The target is phospholipase A2 from turtles (Testudines).

Target sequence: MKSLFAVTLLIACTLSEAQGSLLEFRKMINQATSKSALLSYYGYGCYCASDGRGEPKDATDWCCHAHHCCYKRLKSSGCSGSRQRYSYTYKDGNILCALGGWCEEQVCDCDKNTALCLERNLKTFNNRYVRYRDRKCTGFTPRC

Starting antibody Fv, with heavy (H:) and light (L:) chains each numbered sequentially: VH: EVQLLESGGGLVQPGGSLRLSCAASGFTVSDYAMNWVRQAPGKGLEWVSSIYRSDGSIYYADSVKGRFTISRDNSKNTLYLQMNSLRAEDTAVYYCAGLDLDLLISVWGQGTTVTVSS VL: DIQMTQSPSSLSASVGDRVTITCRSSQRIGILLNWYQQKPGKAPKLLIFVASYLHSGVPSRFRGSGSETDFTLTISGLQPEDSATYYCQQLWGSPKTFGGGTKVEIK

This is the structural model for those sequences.
């Protein structure tokens, strides 16, 4: 139980020289949505912070489900989403992932698609789902 | 170059009021999540209140809710803590901190001492 | 309220030792946990953001790990200047509670 939950949210901690993709992703979310990744989205619904279970609560939560699935696909291809560094530029609502190694580009693409998904669904963002308790996450867990 | 300087501490009787100030230099208080943290003599750290940059949301510890008010004055670049109905257990060093998890910023002042005693 | 339990409450170790401090929360908090160092008469200093990110300027001998309910701060190769009290703080819920602290002393 403890090790399973610990793995899904872990940030690579031993690479002090490289901070990992989670720093880029948090900044990207802030830029795209004008909301704090950590205050507004971390722990939102059933999928925005953990390995997730149950039916996603709304469109914003579905964005996080898709992100989870994207990282899962990349992990099976040998890419660690949270440990992979990348570069991007944000300009006028567009996110441009820099050219790089395959994992860099794929992880950036996962994060980009999610940040834009969160932006598209701002109108239905619901404060009730911020810091949502796992025990309320029931129903059928959608497959990737 | 980034600094926070608290002031306004002192000796006050139970039931009294004080206003703490935290003057910022090198950055703008409205651009960061700002916090008050206190430490009673010989004790650990206790979070008191936060005001967040993104939506201006304000949060209080239960021990101070209804008695303390956090605010900021952007024209003076200053964070405030208005403390009313003070009690002996409010005696502490009060730290002002710019702690913003999204920007990965941590700036602390040196603290100001509040003593509530008859 | 989310309770944060630190252990040990104090420890004594020699320069060069590996020191491990634990912090346990009464509920799952994801990775929203910070670690601070405080020397007597000084303001706290942030060491670790969100469980494992080393704050700028912090020596690489400090390492944070863990998630959900169990978190660890490790100092590999203890130095004299590491003598201090260390605190964890959860940022998941309100109030943003601290652990009780761990005092680290050099033998």
């Amino acid at each position: 139980m403890k090790s399973l939950f610990a793995v899904t949210l872990l940030i690579a901690c031993t690479l002090s020289e490289a901070q990992g993709s989670l720093l880029e992703f948090r900044k990207m979310i802030n830029q795209a949505t004008s909301k704090s990744a950590l205050l507004s989205y971390y722990g939102y619904g059933c999928y925005c912070a953990s390995d997730g279970r149950g039916e996603p609560k709304d469109a914003t939560d579905w964005c996080c489900h898709a992100h989870h699935c994207c990282y899962k696909r990349l992990k099976s291809s040998g890419c660690s989403g949270s440990r992979q560094r990348y570069s991007y530029t944000y300009k006028d609502g567009n996110i441009l992932c820099a050219l790089g190694g395959w994992c860099e580009e794929q992880v950036c693409d996962c994060d980009k698609n999610t940040a834009l998904c969160l932006e598209r669904n701002l109108k239905t963002f619901n404060n009730r789902y911020v810091r949502y308790r796992d025990r309320k996450c029931t129903g059928f867990t959608p497959r990737c | 170059e980034v600094q926070l300087l608290e002031s306004g501490g002192g000796l006050v009787q139970p039931g009294g009021s004080l206003r703490l100030s935290c003057a910022a230099s090198g950055f703008t208080v409205s651009d960061y999540a700002m916090n008050w943290v206190r430490q009673a003599p010989g004790k650990g750290l206790e979070w008191v209140s936060s005001i967040y940059r993104s939506d201006g949301s304000i949060y209080y510890a239960d021990s101070v809710k209804g008695r303390f008010t956090i605010s900021r004055d952007n024209s003076k670049n200053t964070l405030y803590l208005q403390m009313n109905s003070l009690r002996a257990e409010d005696t502490a060093v009060y730290y002002c901190a710019g702690l913003d998890l999204d920007l990965l910023i941590s700036v602390w002042g040196q603290g100001t001492t509040v003593t509530v005693s008859s | 309220d989310i309770q944060m339990t630190q252990s040990p409450s104090s420890l004594s170790a020699s320069v060069g030792d590996r020191v491990t401090i634990t912090c346990r929360s009464s509920q799952r908090i994801g990775i929203l946990l910070n670690w601070y160092q405080q020397k007597p008469g000084k303001a706290p200093k942030l060491l670790i953001f969100v469980a494992s990110y080393l704050h700028s300027g912090v020596p690489s001998r400090f390492r944070g790990s863990g998630s959900e309910t169990d978190f660890t701060l490790t100092i590999s190769g203890l130095q004299p200047e590491d003598s201090a009290t260390y605190y964890c703080q959860q940022l998941w819920g309100s109030p943003k509670t601290f652990g009780g602290g761990t005092k680290v002393e050099i033998k």

All structures and binding outcomes here are computed predictions, and none comes from an assay.

The first mutant modifies the binder through H:A33L and H:R53Q, and its predicted affinity rises. In CDR-H1, H:A33 has no stable contact, whereas the longer leucine reaches target L39. In CDR-H2, H:R53 grazes target N30, and the glutamine instead brushes S36 and L39. The pose shifts: H:L101 also meets target L39, H:Y52 hydrogen-bonds to target R131, and H:D102 bonds to the backbone of target A37. Better burial of L39 plausibly helps, though neither replacement is tested alone. This mutant becomes the baseline.

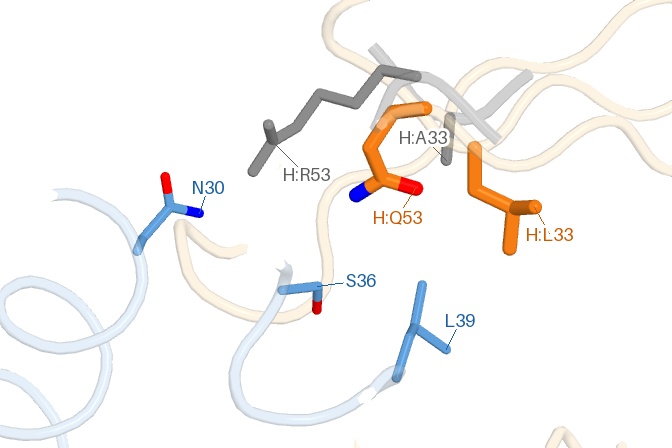
H:R53Q and H:A33L near target N30, S36 and L39, with old side chains in gray, new ones in orange and target residues in blue. The close-ups each come from a single predicted structure, whose polar contacts are dashed; the text counts only contacts that most of the models share.

H:D102S is expected to leave the binder holding the target far less tightly. In the baseline, this CDR-H3 aspartate lies against target S36, A37 and L38, hydrogen-bonding to S36 and to the backbone of the other two. With serine, no reliable pose emerges. A short, neutral hydroxyl probably cannot stand in for a carboxylate that accepts several hydrogen bonds at once, and the aspartate stays.

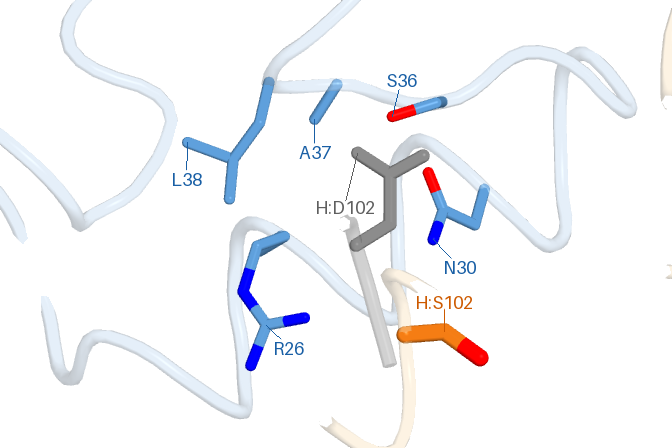
H:D102S beside target R26, N30, S36, A37 and L38.

The outcome of H:D100E with H:L103F is a predicted gain in binding. Neither original CDR-H3 residue has a lasting contact. After a shift in pose, H:E100 hydrogen-bonds to target N30, H:F103 rests against K27 and N30 on the target helix, and H:D102 gains its own bond to N30. The longer acid and the broad ring seem to bring this helix within reach, and both enter the baseline.

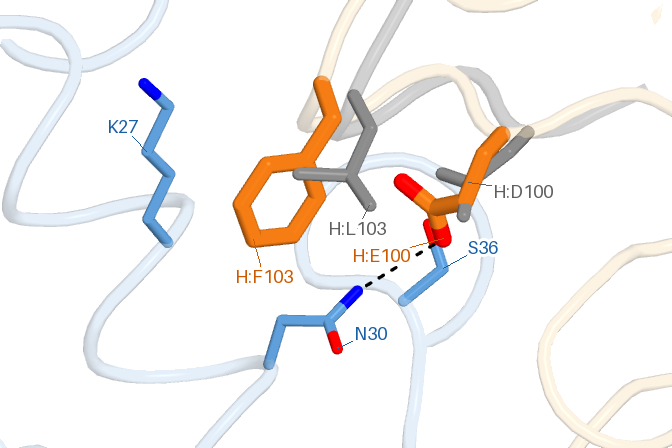
H:L103F and H:D100E with target K27, N30 and S36.

With H:L101F and L:L91V, the binder's computed affinity falls sharply. H:L101 in CDR-H3 nestles against target L38 and L39, while L:L91 in CDR-L3 only skims target L39 and R131. The mutant cannot be placed with confidence. A rigid ring may fit poorly against those target leucines, but the light-chain replacement could share the blame. Neither is kept.

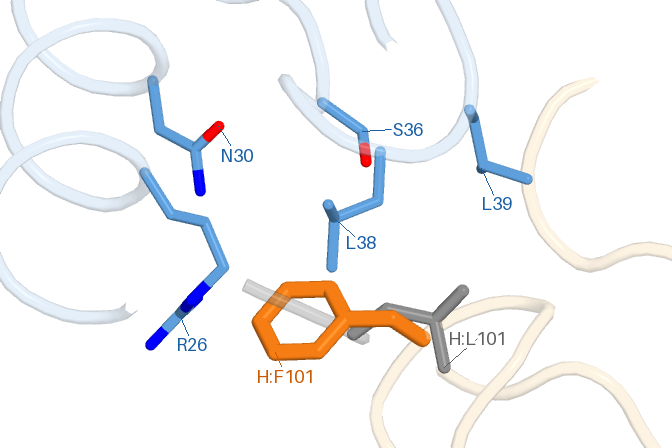
H:L101F among target R26, N30, S36, L38 and L39.

H:F103S leaves the modelled binder gripping the target much less tightly. Serine keeps none of the ring's packing against target K27 and N30, and the neighboring H:D102 loses its hydrogen bond to N30. This suggests that phenylalanine both covers the helix surface and steadies the polar contacts next to it. The baseline is unchanged.

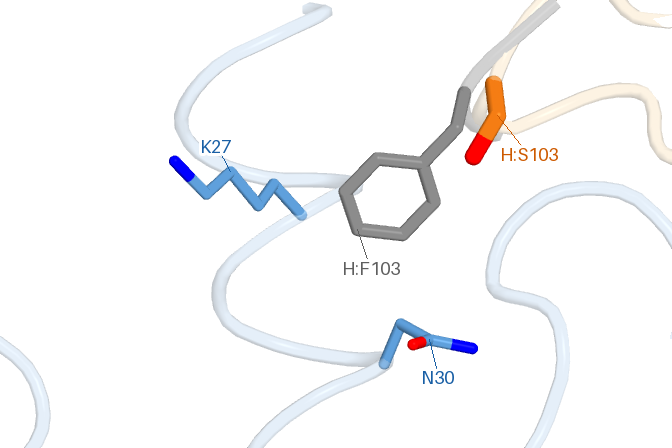
H:F103S opposite target K27 and N30.

The predicted result of H:Y52K is a large loss of binding. This CDR-H2 tyrosine makes only glancing contact with target L39 in the baseline, yet the lysine mutant has no dependable pose. So slight a contact does not explain the loss. The ring may support the surrounding loops, or a charge may be unwelcome beside L39. Tyrosine is retained.

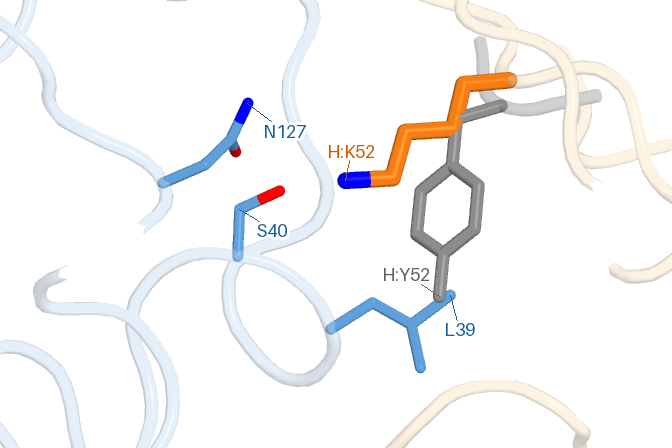
H:Y52K near target L39, S40 and N127.

When the binder is modified through L:L32P, its predicted affinity drops steeply. The CDR-L1 leucine lies against target Y42, and the proline mutant yields no trustworthy pose. Proline shortens the hydrophobic reach and constrains the backbone, so it may also disturb the adjacent L:I31, whose backbone bonds to Y42 in the starting design. The baseline keeps leucine.

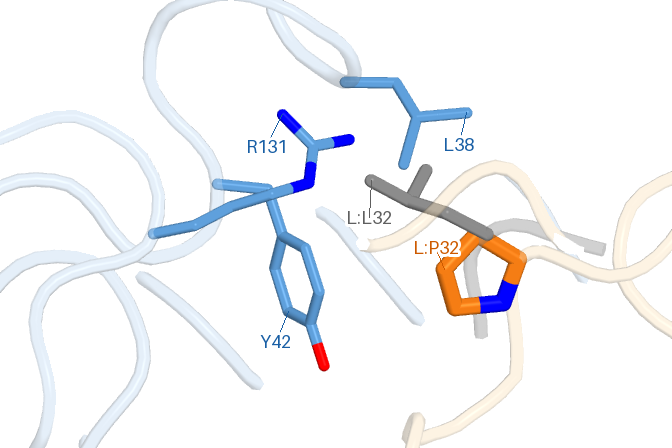
L:L32P with target L38, Y42 and R131.

H:L33N is predicted to leave the binder far more weakly bound. It swaps the leucine that covers target L39 for a polar residue of similar size, and the pose becomes uncertain. Alanine permits a pose in the starting design without steadily touching the target, so the likely problem is an amide pressed against a nonpolar surface, on top of the lost packing. The replacement is dropped.

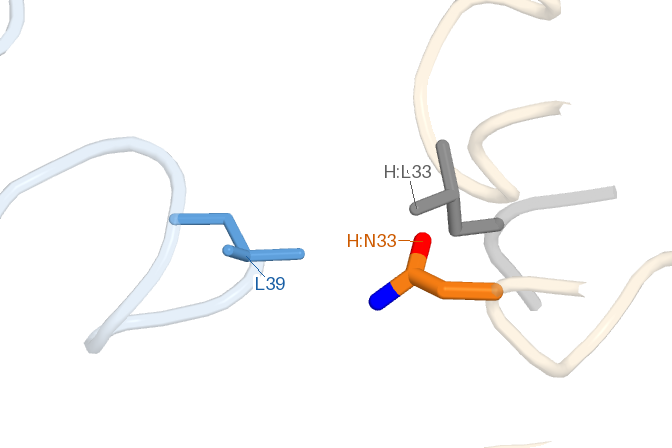
H:L33N facing target L39.

The outcome of H:L104P is a large loss of computed binding. This CDR-H3 leucine just grazes target R26, and proline makes no persistent contact. That small difference hardly accounts for the result; proline may instead distort the loop that presents H:E100 through H:F103. Leucine remains.

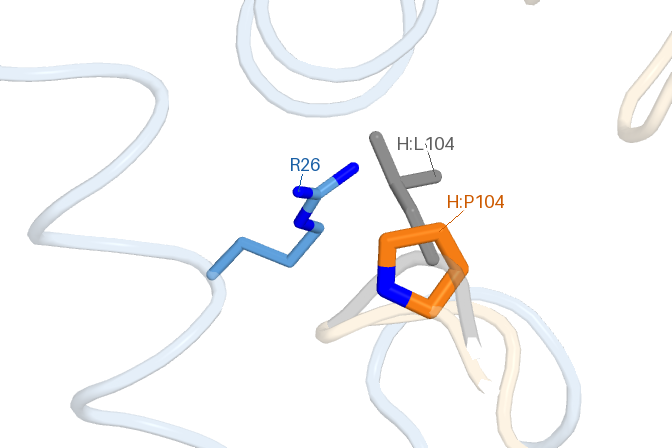
H:L104P near target R26.

With H:D102Y in place, the binder's predicted affinity falls a long way. The baseline aspartate now hydrogen-bonds to target N30 and S36 and to the backbone of A37 and L38, while its own backbone bonds to target R26. The tyrosine mutant finds no convincing pose. Since both a smaller and a larger hydroxyl-bearing residue fail here, the site appears to need the compact carboxylate, which is kept.

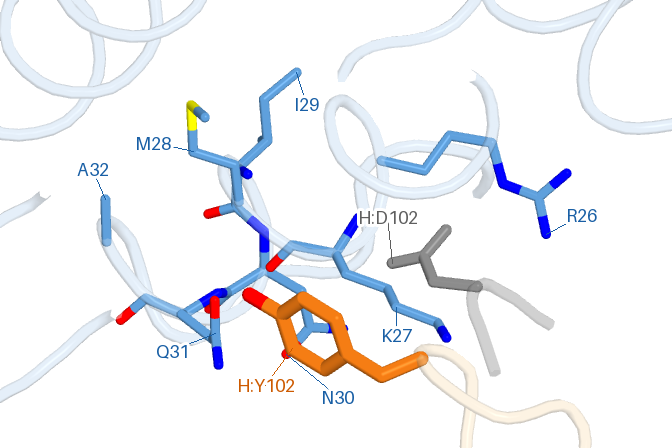
H:D102Y laid onto the earlier design's pose, alongside target R26 through A32.

H:S54G is expected to leave the binder holding the target more tightly. The CDR-H2 serine touches target S34 and K35 and hydrogen-bonds to the S34 backbone. Glycine gives up that packing and bonds to S34 backbone to backbone. Its flexibility and lack of a side chain may let the two loops meet more comfortably. This mutant is the new baseline.

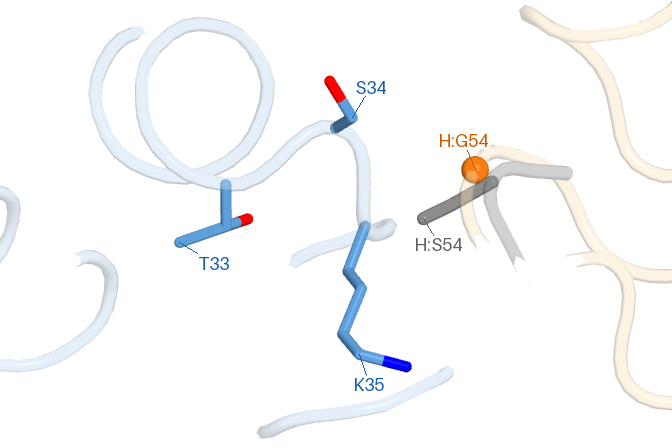
H:S54G beside target T33, S34 and K35.

The modelled outcome of H:F103I with L:Y53T is a severe loss of binding. Isoleucine still reaches target K27 but not N30, and H:D102 loses both its packing and its hydrogen bond with N30. In CDR-L2, threonine gives up the tyrosine's contact with target A12 and finds no stable substitute. Each replacement trades a ring for a smaller, branched side chain, and their effects cannot be separated. Both are discarded.

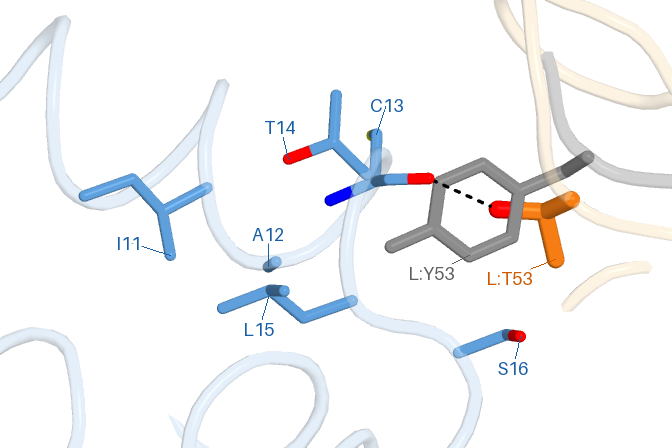
L:Y53T next to target I11 through S16.

The binder is next modified through L:S94N, and its predicted affinity rises. Neither serine nor asparagine at this CDR-L3 position touches the target consistently, so the contacts offer no explanation. An effect on the loop's own shape is possible but unproven. The asparagine joins the baseline.

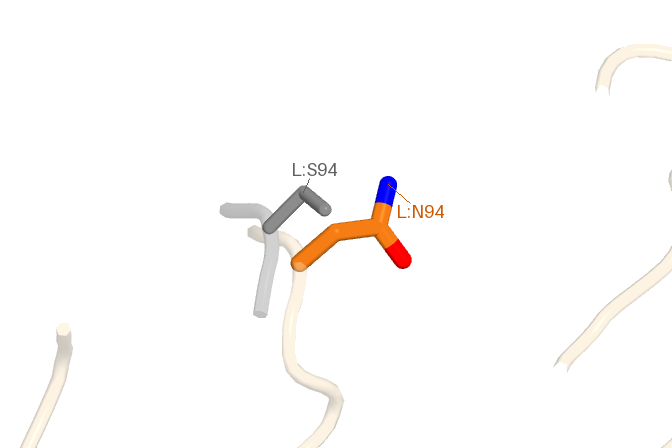
L:S94N, with no target residue close enough to be drawn.

H:F103L is predicted to leave the binder less tightly bound. Leucine holds on to target K27 but misses N30. H:D102 also stops packing against N30, and L:Y53 loses contact with target L23. The penalty is milder than with serine, which suggests that hydrophobic bulk does part of the job, while the flat ring is needed to span both K27 and N30. Phenylalanine stays.

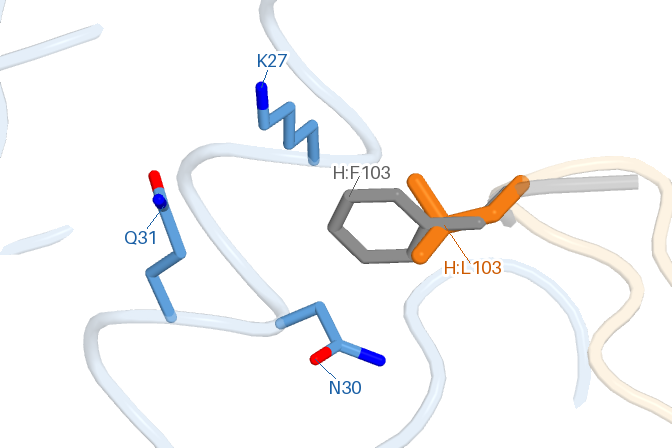
H:F103L with target K27, N30 and Q31.

The outcome of H:L101Y with L:S52T is a large predicted loss of binding. Position L:52 in CDR-L2 has no stable contact before or after. The pose shifts, and H:Y101 lies against target K27, N30 and S36, its backbone bonding to S36, while H:F103 takes over the leucine's former partners, target L38 and L39. H:D102 gains a salt bridge to target R26 but no longer packs against N30. H:E100 loses its bond to N30, and H:Q53 leaves target S36. The new contacts apparently do not repay those lost. Tyrosine is the likelier cause, though it is not isolated, and neither replacement is kept.

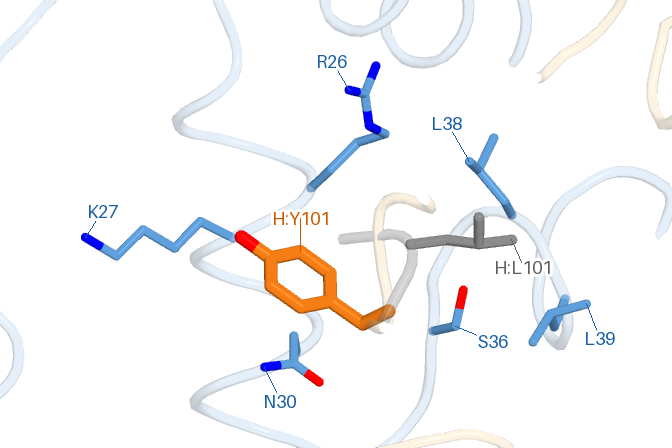
H:L101Y among target R26, K27, N30, S36, L38 and L39.

The best design carries H:A33L, H:R53Q, H:S54G, H:D100E, H:L103F and L:S94N. It is predicted to bind far better than the starting Fv, with a confidently modelled interface.

Final sequence: VH: EVQLLESGGGLVQPGGSLRLSCAASGFTVSDYLMNWVRQAPGKGLEWVSSIYQGDGSIYYADSVKGRFTISRDNSKNTLYLQMNSLRAEDTAVYYCAGLELDFLISVWGQGTTVTVSS VL: DIQMTQSPSSLSASVGDRVTITCRSSQRIGILLNWYQQKPGKAPKLLIFVASYLHSGVPSRFRGSGSETDFTLTISGLQPEDSATYYCQQLWGNPKTFGGGTKVEIK

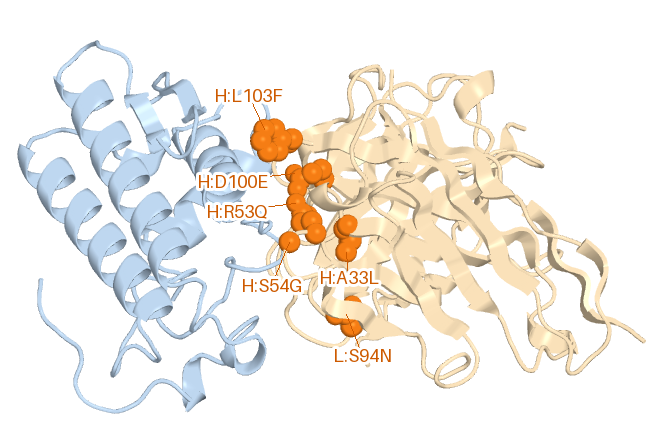
The whole final complex, with the target in pale blue, the binder in pale orange and the side chains that differ from the start as orange spheres.

The predictions favor a binder whose CDR-H3 bridges the target helix at R26, K27 and N30 and the target loop from S36 to L39. At its center, H:102 should be aspartate, bonding to target N30, S36 and the backbone of A37 and L38. H:103 does best as phenylalanine across target K27 and N30, and H:101 as leucine against target L38 and L39. Glutamate at H:100 adds a bond to N30, although its separate value is untested.

Around that core, the models favor nonpolar cover for target L39 from H:L33 and H:Y52, and glycine at H:54 beside the backbone of target S34. In the final design, H:Q53 rests on target S36 and H:D55 forms a salt bridge with target K35. The light chain surrounds target Y42 with the hydrophobic L:I31, L:L32 and L:W92, bonds to target R131 through the backbone of L:L91 and L:W92, and lays L:Y53 against target Q19 and L23. Asparagine is preferred to serine at L:94 for no evident reason.

The predictions argue against giving up the H:102 carboxylate or the H:103 ring, against asparagine at H:33 or lysine at H:52, and against proline at L:32 or H:104. Aromatic residues at H:101 also look unfavorable, though each is tested only alongside a light-chain replacement.